Nanobody substitutions against a family 19 glycoside hydrolase

The target was a glycoside hydrolase family 19 protein from Hyphomicrobiales.

Target sequence: MNMYLGDTRLLIEAGRERGLLRNQMAYVLATSYHETAHTMKPINEMGGEKYLRSKKYWPYIGRGYVQITWSENYVKAGKVLGVDFVSKPELLLKPEYAAPIIIAGMVEGWFAGDDKA

Starting nanobody, numbered sequentially along the chain: QVQLVETGGGLVQAGGSLRLSCVASGGTSSIEVMGWFRQAPGKERDFVAGIEWSDGSSYYQDSVKGRFTISRDNAKNTVYLQMNSLKPEDTAVYYCKAQTDPARRSFGPRSVWGRGTLVTVSS

A model of the two together, with the target as the first chain:
């Protein structure tokens, strides 16, 4: 992993502050690399405007390192940081919000569960 | 599990053309958007073109508009990238990406990537 790629160091620092285990940190970094097209920067999901507006979760489209999607998950992230992401969803594209969210998700077990279609 | 395999890369002179193919297999019914990205040595992986699986609506990075065309063949679960008027700046490994429906699992991976195919455009 290139430590200077995008927000890699920011994610490592955030995880260390929360005491992530080595395997938890590896998951955070690998997932962020995979989901951000190897940029390690928080991004929107793919899609043209017509496609995105057709989604049941619009306007709460996938955002961040781990593509937080759906209004209820935006609310959940907001409670972690005391931020109203429902009113200002674009804040999830800012590393200062996106990084603590993936770390909190790791600590709180948001990534464990059934794969639902 | 969705799997993607790219083919069609190679060496071509500037001004030439290549057609890339990306074949999807596995649980392909979950695919919502397909696209092409590219990564030149020492550069970030960049979006090139995308296509909505259901209706074929397509969109492009500005630097390739008018030169590249993305298309799909639903019967073959295949996406194509026709690259015309190629320039040395187009030299990169080209990656196919599938984006899947998030259902309620917003915290798991939505992206599937192919292994890439190298395109080299000589001057």
């Amino acid at each position: 992993m290139n430590m200077y790629l995008g927000d890699t160091r920011l994610l490592i620092e955030a995880g260390r502050e929360r005491g992530l285990l080595r395997n938890q940190m590896a998951y955070v970094l690998a997932t962020s690399y995979h989901e951000t097209a190897h940029t390690m920067k928080p991004i929107n999901e793919m899609g043209g405007e017509k496609y995105l507006r057709s989604k049941k979760y619009w306007p709460y489209i996938g955002r961040g390192y781990v593509q937080i999607t759906w209004s209820e998950n935006y609310v959940k992230a907001g409670k972690v940081l005391g931020v109203d992401f429902v009113s200002k969803p674009e804040l999830l594209l800012k590393p200062e919000y996106a990084a603590p969210i993936i770390i909190a998700g790791m600590v709180e077990g948001w990534f464990a569960g059934d794969d639902k279609a | 599990q969705v799997q993607l395999v790219e083919t069609g890369g190679g060496l071509v002179q500037a001004g030439g053309s290549l057609r890339l193919s990306c074949v999807a297999s596995g649980g392909t019914s979950s695919i919502e958007v397909m696209g092409w990205f590219r990564q030149a040595p020492g550069k970030e992986r960049d979006f090139v073109a995308g296509i909505e699986w259901s209706d074929g609506s397509s969109y492009y990075q500005d630097s390739v508009k008018g030169r590249f065309t993305i298309s799909r063949d639903n019967a073959k679960n295949t996406v194509y990238l026709q690259m015309n008027s190629l320039k040395p700046e187009d030299t990169a490994v080209y990656y196919c990406k599938a984006q899947t429906d998030p259902a309620r699992r917003s915290f798991g991976p939505r992206s599937v990537w192919g292994r890439g195919t190298l395109v080299t455009v000589s001057s």

All structures and binding outcomes here were computed, and none was measured.

The first step made R104K/F107Y in the binder's CDR3. R104 had rested on target W70 and formed a salt bridge with E72, while F107 lay against target I68, N73, W110 and F111. Predicted affinity was essentially unchanged, and the starting design was kept. Y107 retained the ring's contacts and added a hydrogen bond to target N73, but K104 lost the salt bridge. The effects may have cancelled, or both may have been small.

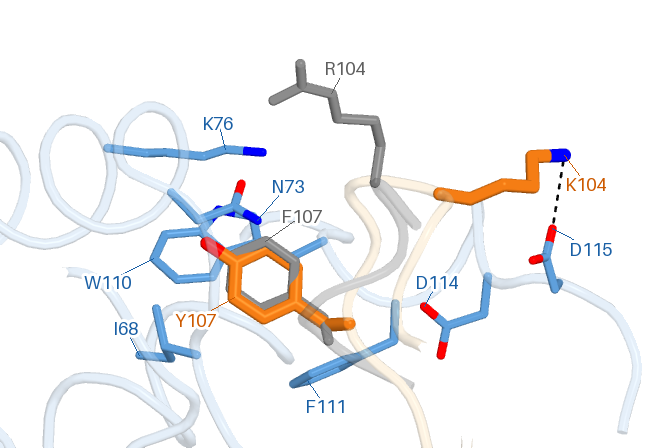
F107Y and R104K are shown near target I68, N73, W110 and F111, with old side chains gray, new ones orange and target residues blue. Each close-up shows one of several predicted models, with close polar atoms joined by dashes; some don't hold up in repeat predictions, and the text doesn't count them.

Next came Y59L/K97I. Y59, in CDR2, had lain on target G47 and G48 and hydrogen-bonded to the G47 backbone, and K97, in CDR3, had touched target M46. The modelled interface deteriorated sharply, so the pair was dropped. The nanobody shifted, L59 moved onto target Y51, I97 found no stable partner, and binder E32 and V33 lost contacts. Glycines expose a flat stretch of backbone, which a ring probably covers better than a branched side chain.

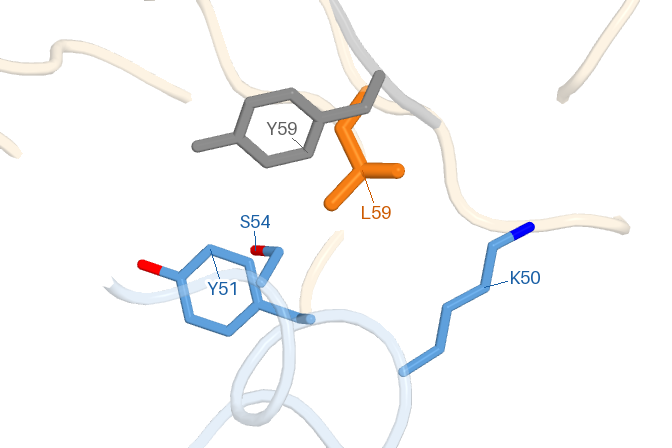
Y59L is shown near target K50, Y51 and S54, with the old binder overlaid on the new pose.

D55N/A103H/S111G altered CDR2 and CDR3. D55 had paired with target K50, A103 had only grazed target W70, and S111 had hydrogen-bonded to target H34 and E35 through its backbone and to E35 through its hydroxyl. This variant underperformed the starting design in silico and was set aside. Neutral N55 lost the salt bridge, G111 kept only the backbone bonds, and H103 gained nothing. Either polar loss could explain the result.

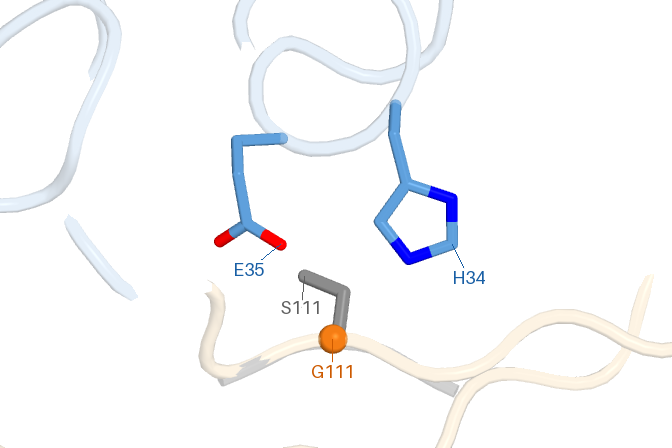
S111G is shown beside target H34 and E35.

F107L/G108S replaced the CDR3 ring lying on target I68, N73, W110 and F111, along with a glycine that skimmed target V66. Predicted affinity increased, and this became the best design so far. L107 gave up target N73 but kept the hydrophobic contacts and formed a backbone-to-backbone hydrogen bond with W110. S108 had no lasting contact, while binder P109 settled against target E35. The smaller leucine may have let the loop sit closer, though serine could also have shaped it.

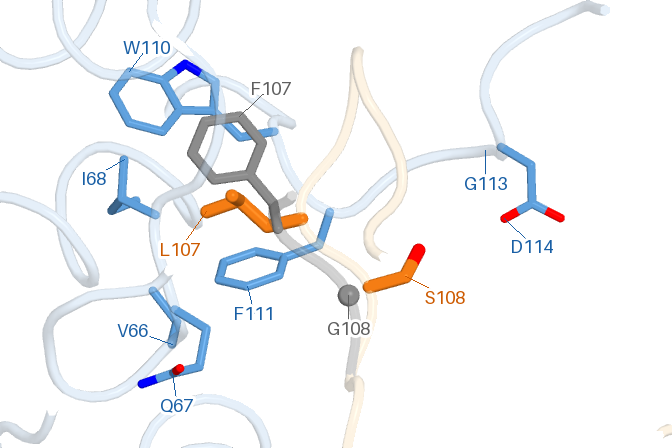
F107L and G108S are shown with target V66, Q67, I68, W110 and F111.

On that background, G35R/S111G changed a CDR1 glycine at the edge of target M46 and the serine bonded to target H34 and E35. The pair was computed to be strongly unfavorable and was discarded. No reliable binding pose emerged, so there were no contacts to interpret. Arginine may have been too large for the site, compounding the loss of the hydroxyl.

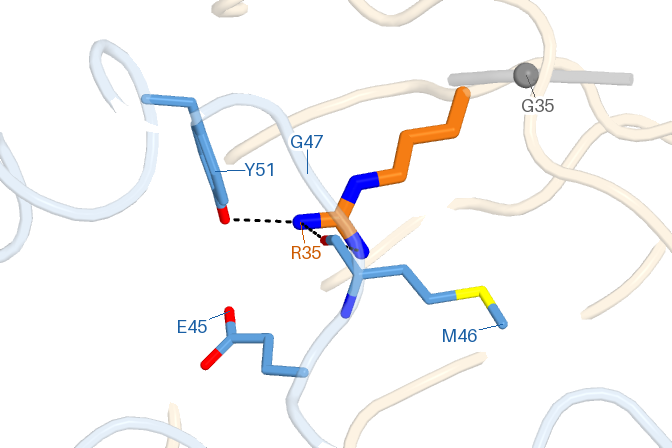
G35R is shown near target E45, M46, G47 and Y51.

The following step was Y59R/R105Y/R110F. Y59 had covered target G47 and G48. In CDR3, R105 had only brushed target K76, whereas R110 had a salt bridge to target E45 and a backbone hydrogen bond to E35. The variant fell far below the best design so far in silico and was not kept. R59 stayed on the glycines without the hydrogen bond, and Y105 reached target E72. F110 kept the backbone bond and lay against target E45 and Q67, but leaving that carboxylate beside a nonpolar ring was plausibly costly.

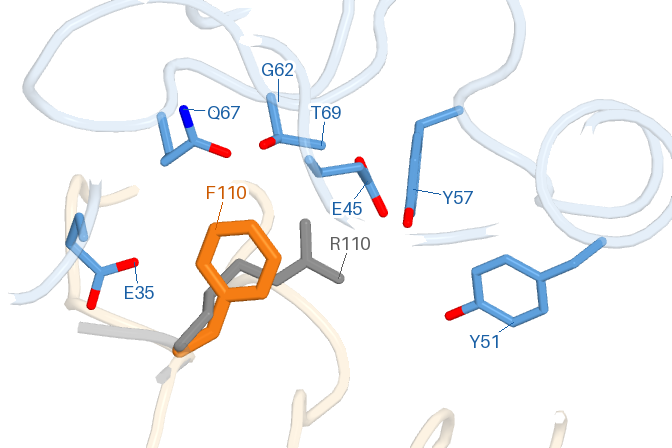
R110F is shown among target E35, E45, Y57 and Q67.

Y59F/A103Y removed the hydroxyl from the ring on target G47 and G48 and enlarged the alanine near target W70. The modelled interface improved, and both substitutions were carried forward. F59 lost the hydrogen bond but now touched target M46 as well as the glycines, and nearby binder D55 and S57 engaged target K50. Y103 made little contact. The ring at 59 therefore seemed to matter more than its hydroxyl, although the substitutions were not tested separately.

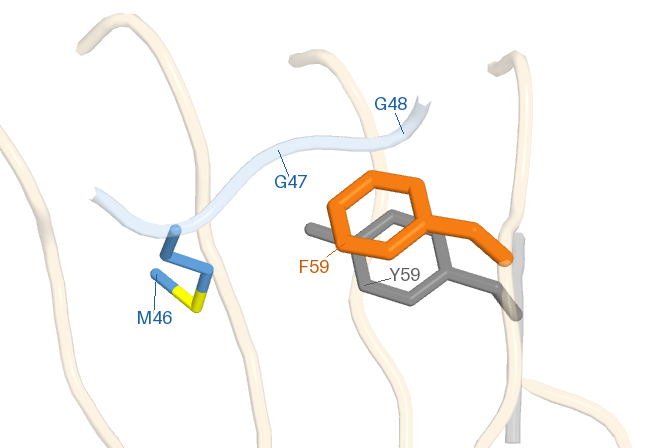
Y59F is shown against target M46, G47 and G48.

Two CDR3 positions changed in P102D/S111N. P102 had nestled against target Y57 and T69, and S111 had bonded to target H34 and E35. Predicted affinity decreased steeply, and neither substitution was retained. D102 hydrogen-bonded to target W70 instead, while N111 held E35 but lost H34. The pose shifted, stripping contacts from binder E32 and V33 and bringing binder K65 near the like charge of target K50. Losing the rigid proline or enlarging the serine could have displaced the loop.

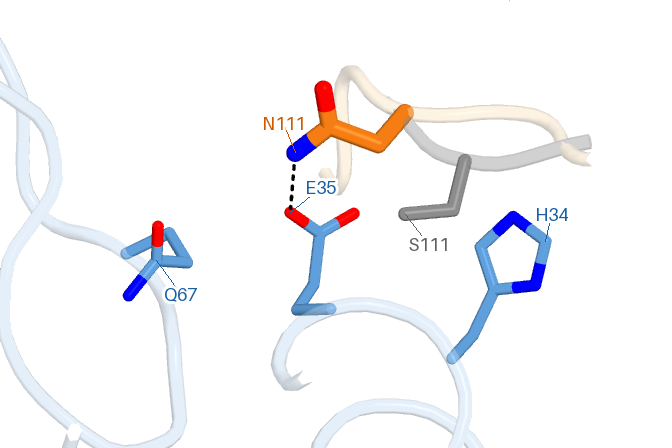
S111N is shown with target H34, E35 and Q67.

G35R/S106K put long, positive side chains at the glycine near target M46 and at a CDR3 serine lightly touching target W110 and A112. The design underperformed badly in silico and was abandoned. Again no dependable pose was found. Since both variants carrying G35R behaved this way, crowding at binder position 35 was a reasonable suspicion, though an unproven one.

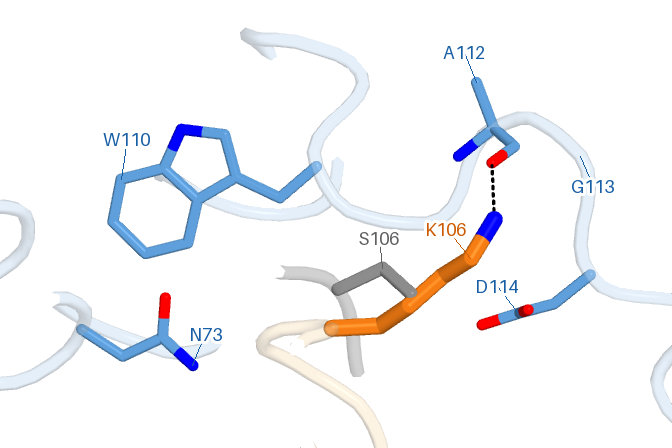
S106K is shown near target N73, W110 and A112.

Y103S/R104G/S106P then reworked the middle of CDR3. Y103 and S106 had made only glancing contacts, but R104 had lain on target W70, paired with E72 and bonded through its backbone to N73. The combination was computed to be favorable and became the best design so far. S103 and G104 scarcely met the target, while P106 pressed against target N73 and W110. Binder R105 now engaged target A112 and the G109 backbone, and binder L107 reached target I102. A flexible glycine near a rigid proline may have reshaped the turn enough to outweigh the lost salt bridge.

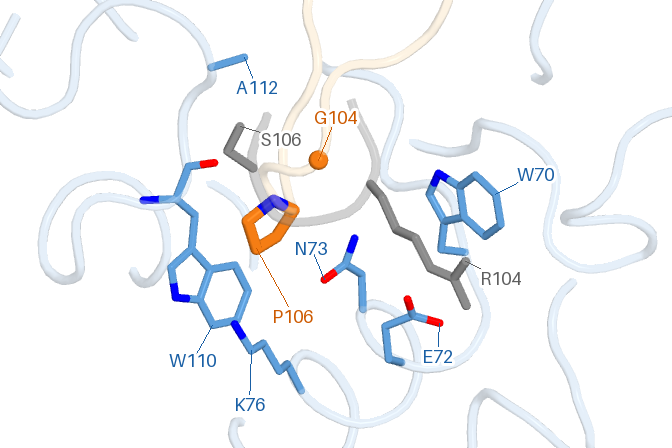
S106P and R104G are shown with target W70, E72, N73, W110 and A112.

From there came L107F/R110N/S111D. L107 had sat among target V66, I102, G105, W110 and F111, with backbone bonds to W110 and A112. R110 had engaged target E35, E45, Y57 and Q67, and S111 had held target H34 and E35. Predicted affinity dropped heavily, and the set was rejected. No credible pose remained. Removing a positive charge and adding a negative one beside target E35 and E45 was a likely cause, and phenylalanine may no longer have fitted the reshaped loop.

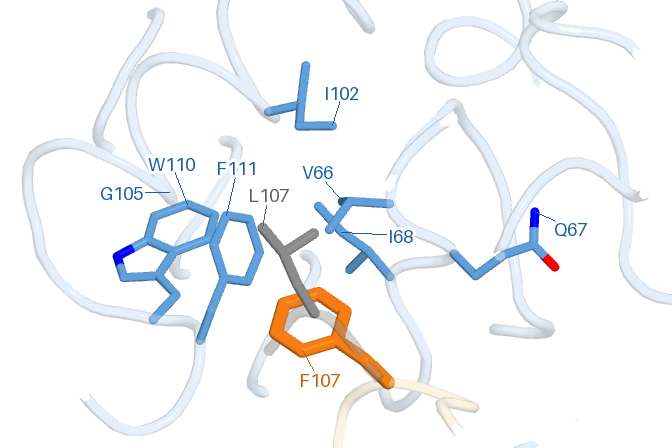
L107F is shown among target V66, I102, G105, W110 and F111.

R105K/L107P/S108L also concerned CDR3. R105 had contacted target G109, F111 and A112 and paired with D115, L107 had occupied the hydrophobic patch, and S108 had been peripheral. The modelled interface deteriorated, leaving the best design so far in place. K105 held no steady contact despite its charge, and L108 added little. P107 still touched the patch but lost target I102, G105 and the backbone bonds, consistent with proline having no amide hydrogen to donate.

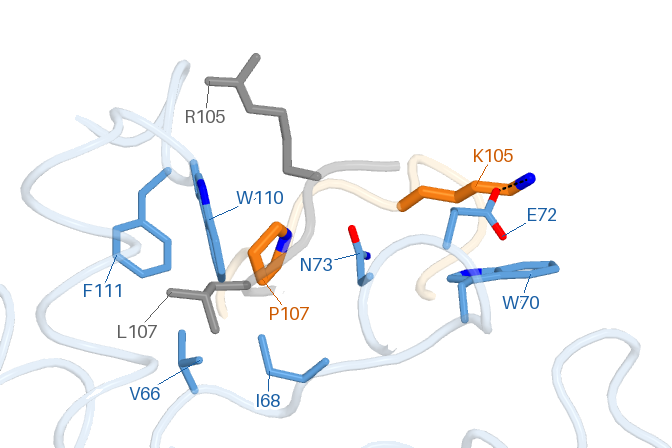
L107P and R105K are shown near target V66, I68, W70, W110 and F111.

In P109K/S111V, the residues replaced were the CDR3 proline against target T31, E35 and V66 and the serine on target H34 and E35. This pair was computed to be highly unfavorable and went no further. The pose shifted, K109 moved to target Y57, Q67 and T69, and V111 kept only the backbone bond to H34. With neither residue holding target E35, the loop had probably lost an anchor.

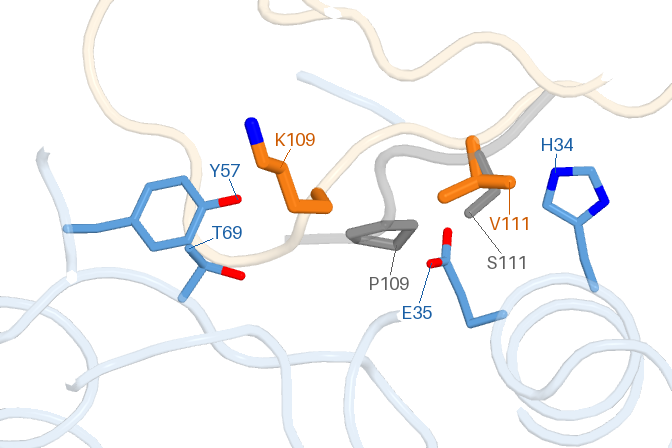
P109K and S111V are shown with target H34, E35, Y57 and T69, the old binder overlaid on the new pose.

V33T/M34L/R110P combined CDR1 and CDR3 substitutions. V33 had rested on target M46 and Y51, M34 had just reached M46, and R110 had linked target E35, E45, Y57 and Q67. A large decrease in predicted affinity ruled the variant out. The nanobody adopted another pose, with T33 hydrogen-bonding to target Y51 and K55, L34 grazing Y51, and P110 out near D114 and D115. Losing the arginine's polar network may have released the original arrangement.

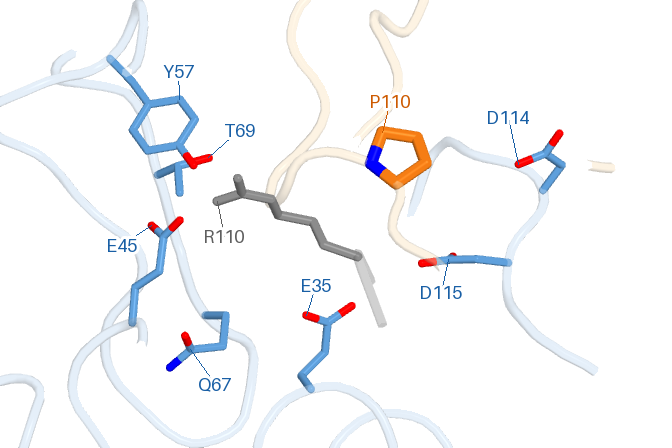
R110P is shown with target E35, E45, Y57, Q67, D114 and D115.

F59N/L107I exchanged the ring on target M46, G47 and G48 and the leucine in the hydrophobic patch. It underperformed in silico and was not adopted. N59 made only faint contact with target G48. I107 kept target V66, W110 and F111 but lost I102, G105 and the backbone bond to A112. Asparagine probably offered too little surface, and isoleucine's branch near the backbone may have limited its reach.

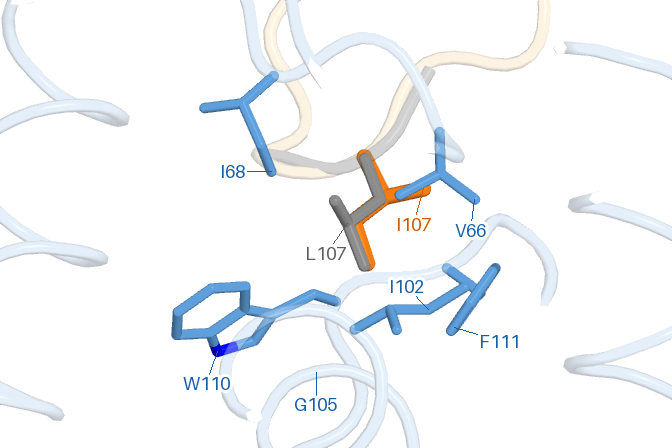
L107I is shown among target V66, I102, G105, W110 and F111.

Q99D/L107M/S108I changed the CDR3 glutamine that touched target M46 and bonded to its backbone, together with the leucine in the patch and its peripheral neighbor. The modelled interface deteriorated greatly, and these substitutions were dropped. In a different pose, D99 engaged target Y51 and K55 but sat near the like charge of E45. M107 moved toward target N73, K76 and A77, while I108 took over part of the patch. Charge repulsion and competition between the hydrophobic neighbors were both possible causes.

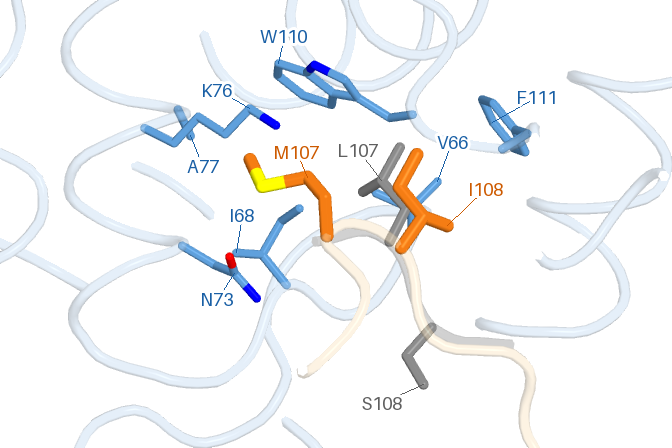
L107M and S108I are shown with target V66, N73, K76, A77, W110 and F111.

The best design overall carried Y59F/A103S/R104G/S106P/F107L/G108S. It far outperformed the starting nanobody in silico, and its interface was modelled with confidence.

Final sequence: QVQLVETGGGLVQAGGSLRLSCVASGGTSSIEVMGWFRQAPGKERDFVAGIEWSDGSSFYQDSVKGRFTISRDNAKNTVYLQMNSLKPEDTAVYYCKAQTDPSGRPLSPRSVWGRGTLVTVSS

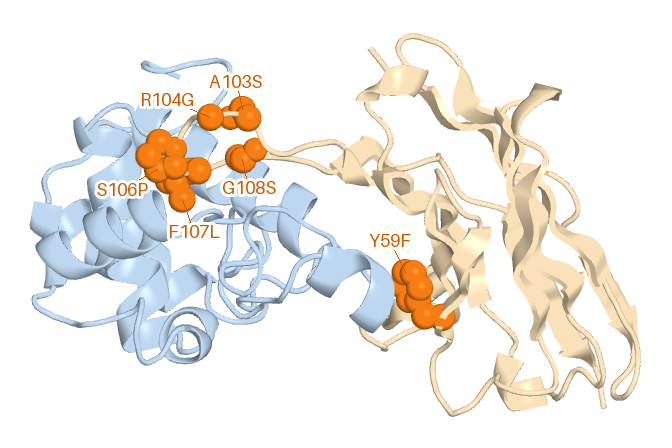
The whole final complex is shown with the target pale blue, the binder pale orange and side chains differing from the start as orange spheres.

The predictions favored a CDR3 that placed leucine at 107 against target V66, I102, G105, W110 and F111, with its backbone free to hydrogen-bond. Around it, they favored glycine at 104, arginine at 105 for target D115, and prolines at 102, 106 and 109. Target E45 and E35 were best served by binder R110 and the small hydroxyl side chain of S111, and every variant that replaced either fared worse. Target M46, G47 and G48 suited an aromatic ring at binder 59, with binder V33, F37, K97 and Q99 also around M46. Binder E32 and D55 supplied negative charges for target K55 and K50, while framework E44, R45 and W113 held the stretch from target H34 to K41.

Because substitutions were always made in groups, these preferences remained inferences. With that limit, the predictions argued against bulk at binder 35, acidic residues facing target E35 or E45, a nonaromatic residue at binder 59, and new contacts gained at the cost of the established pose.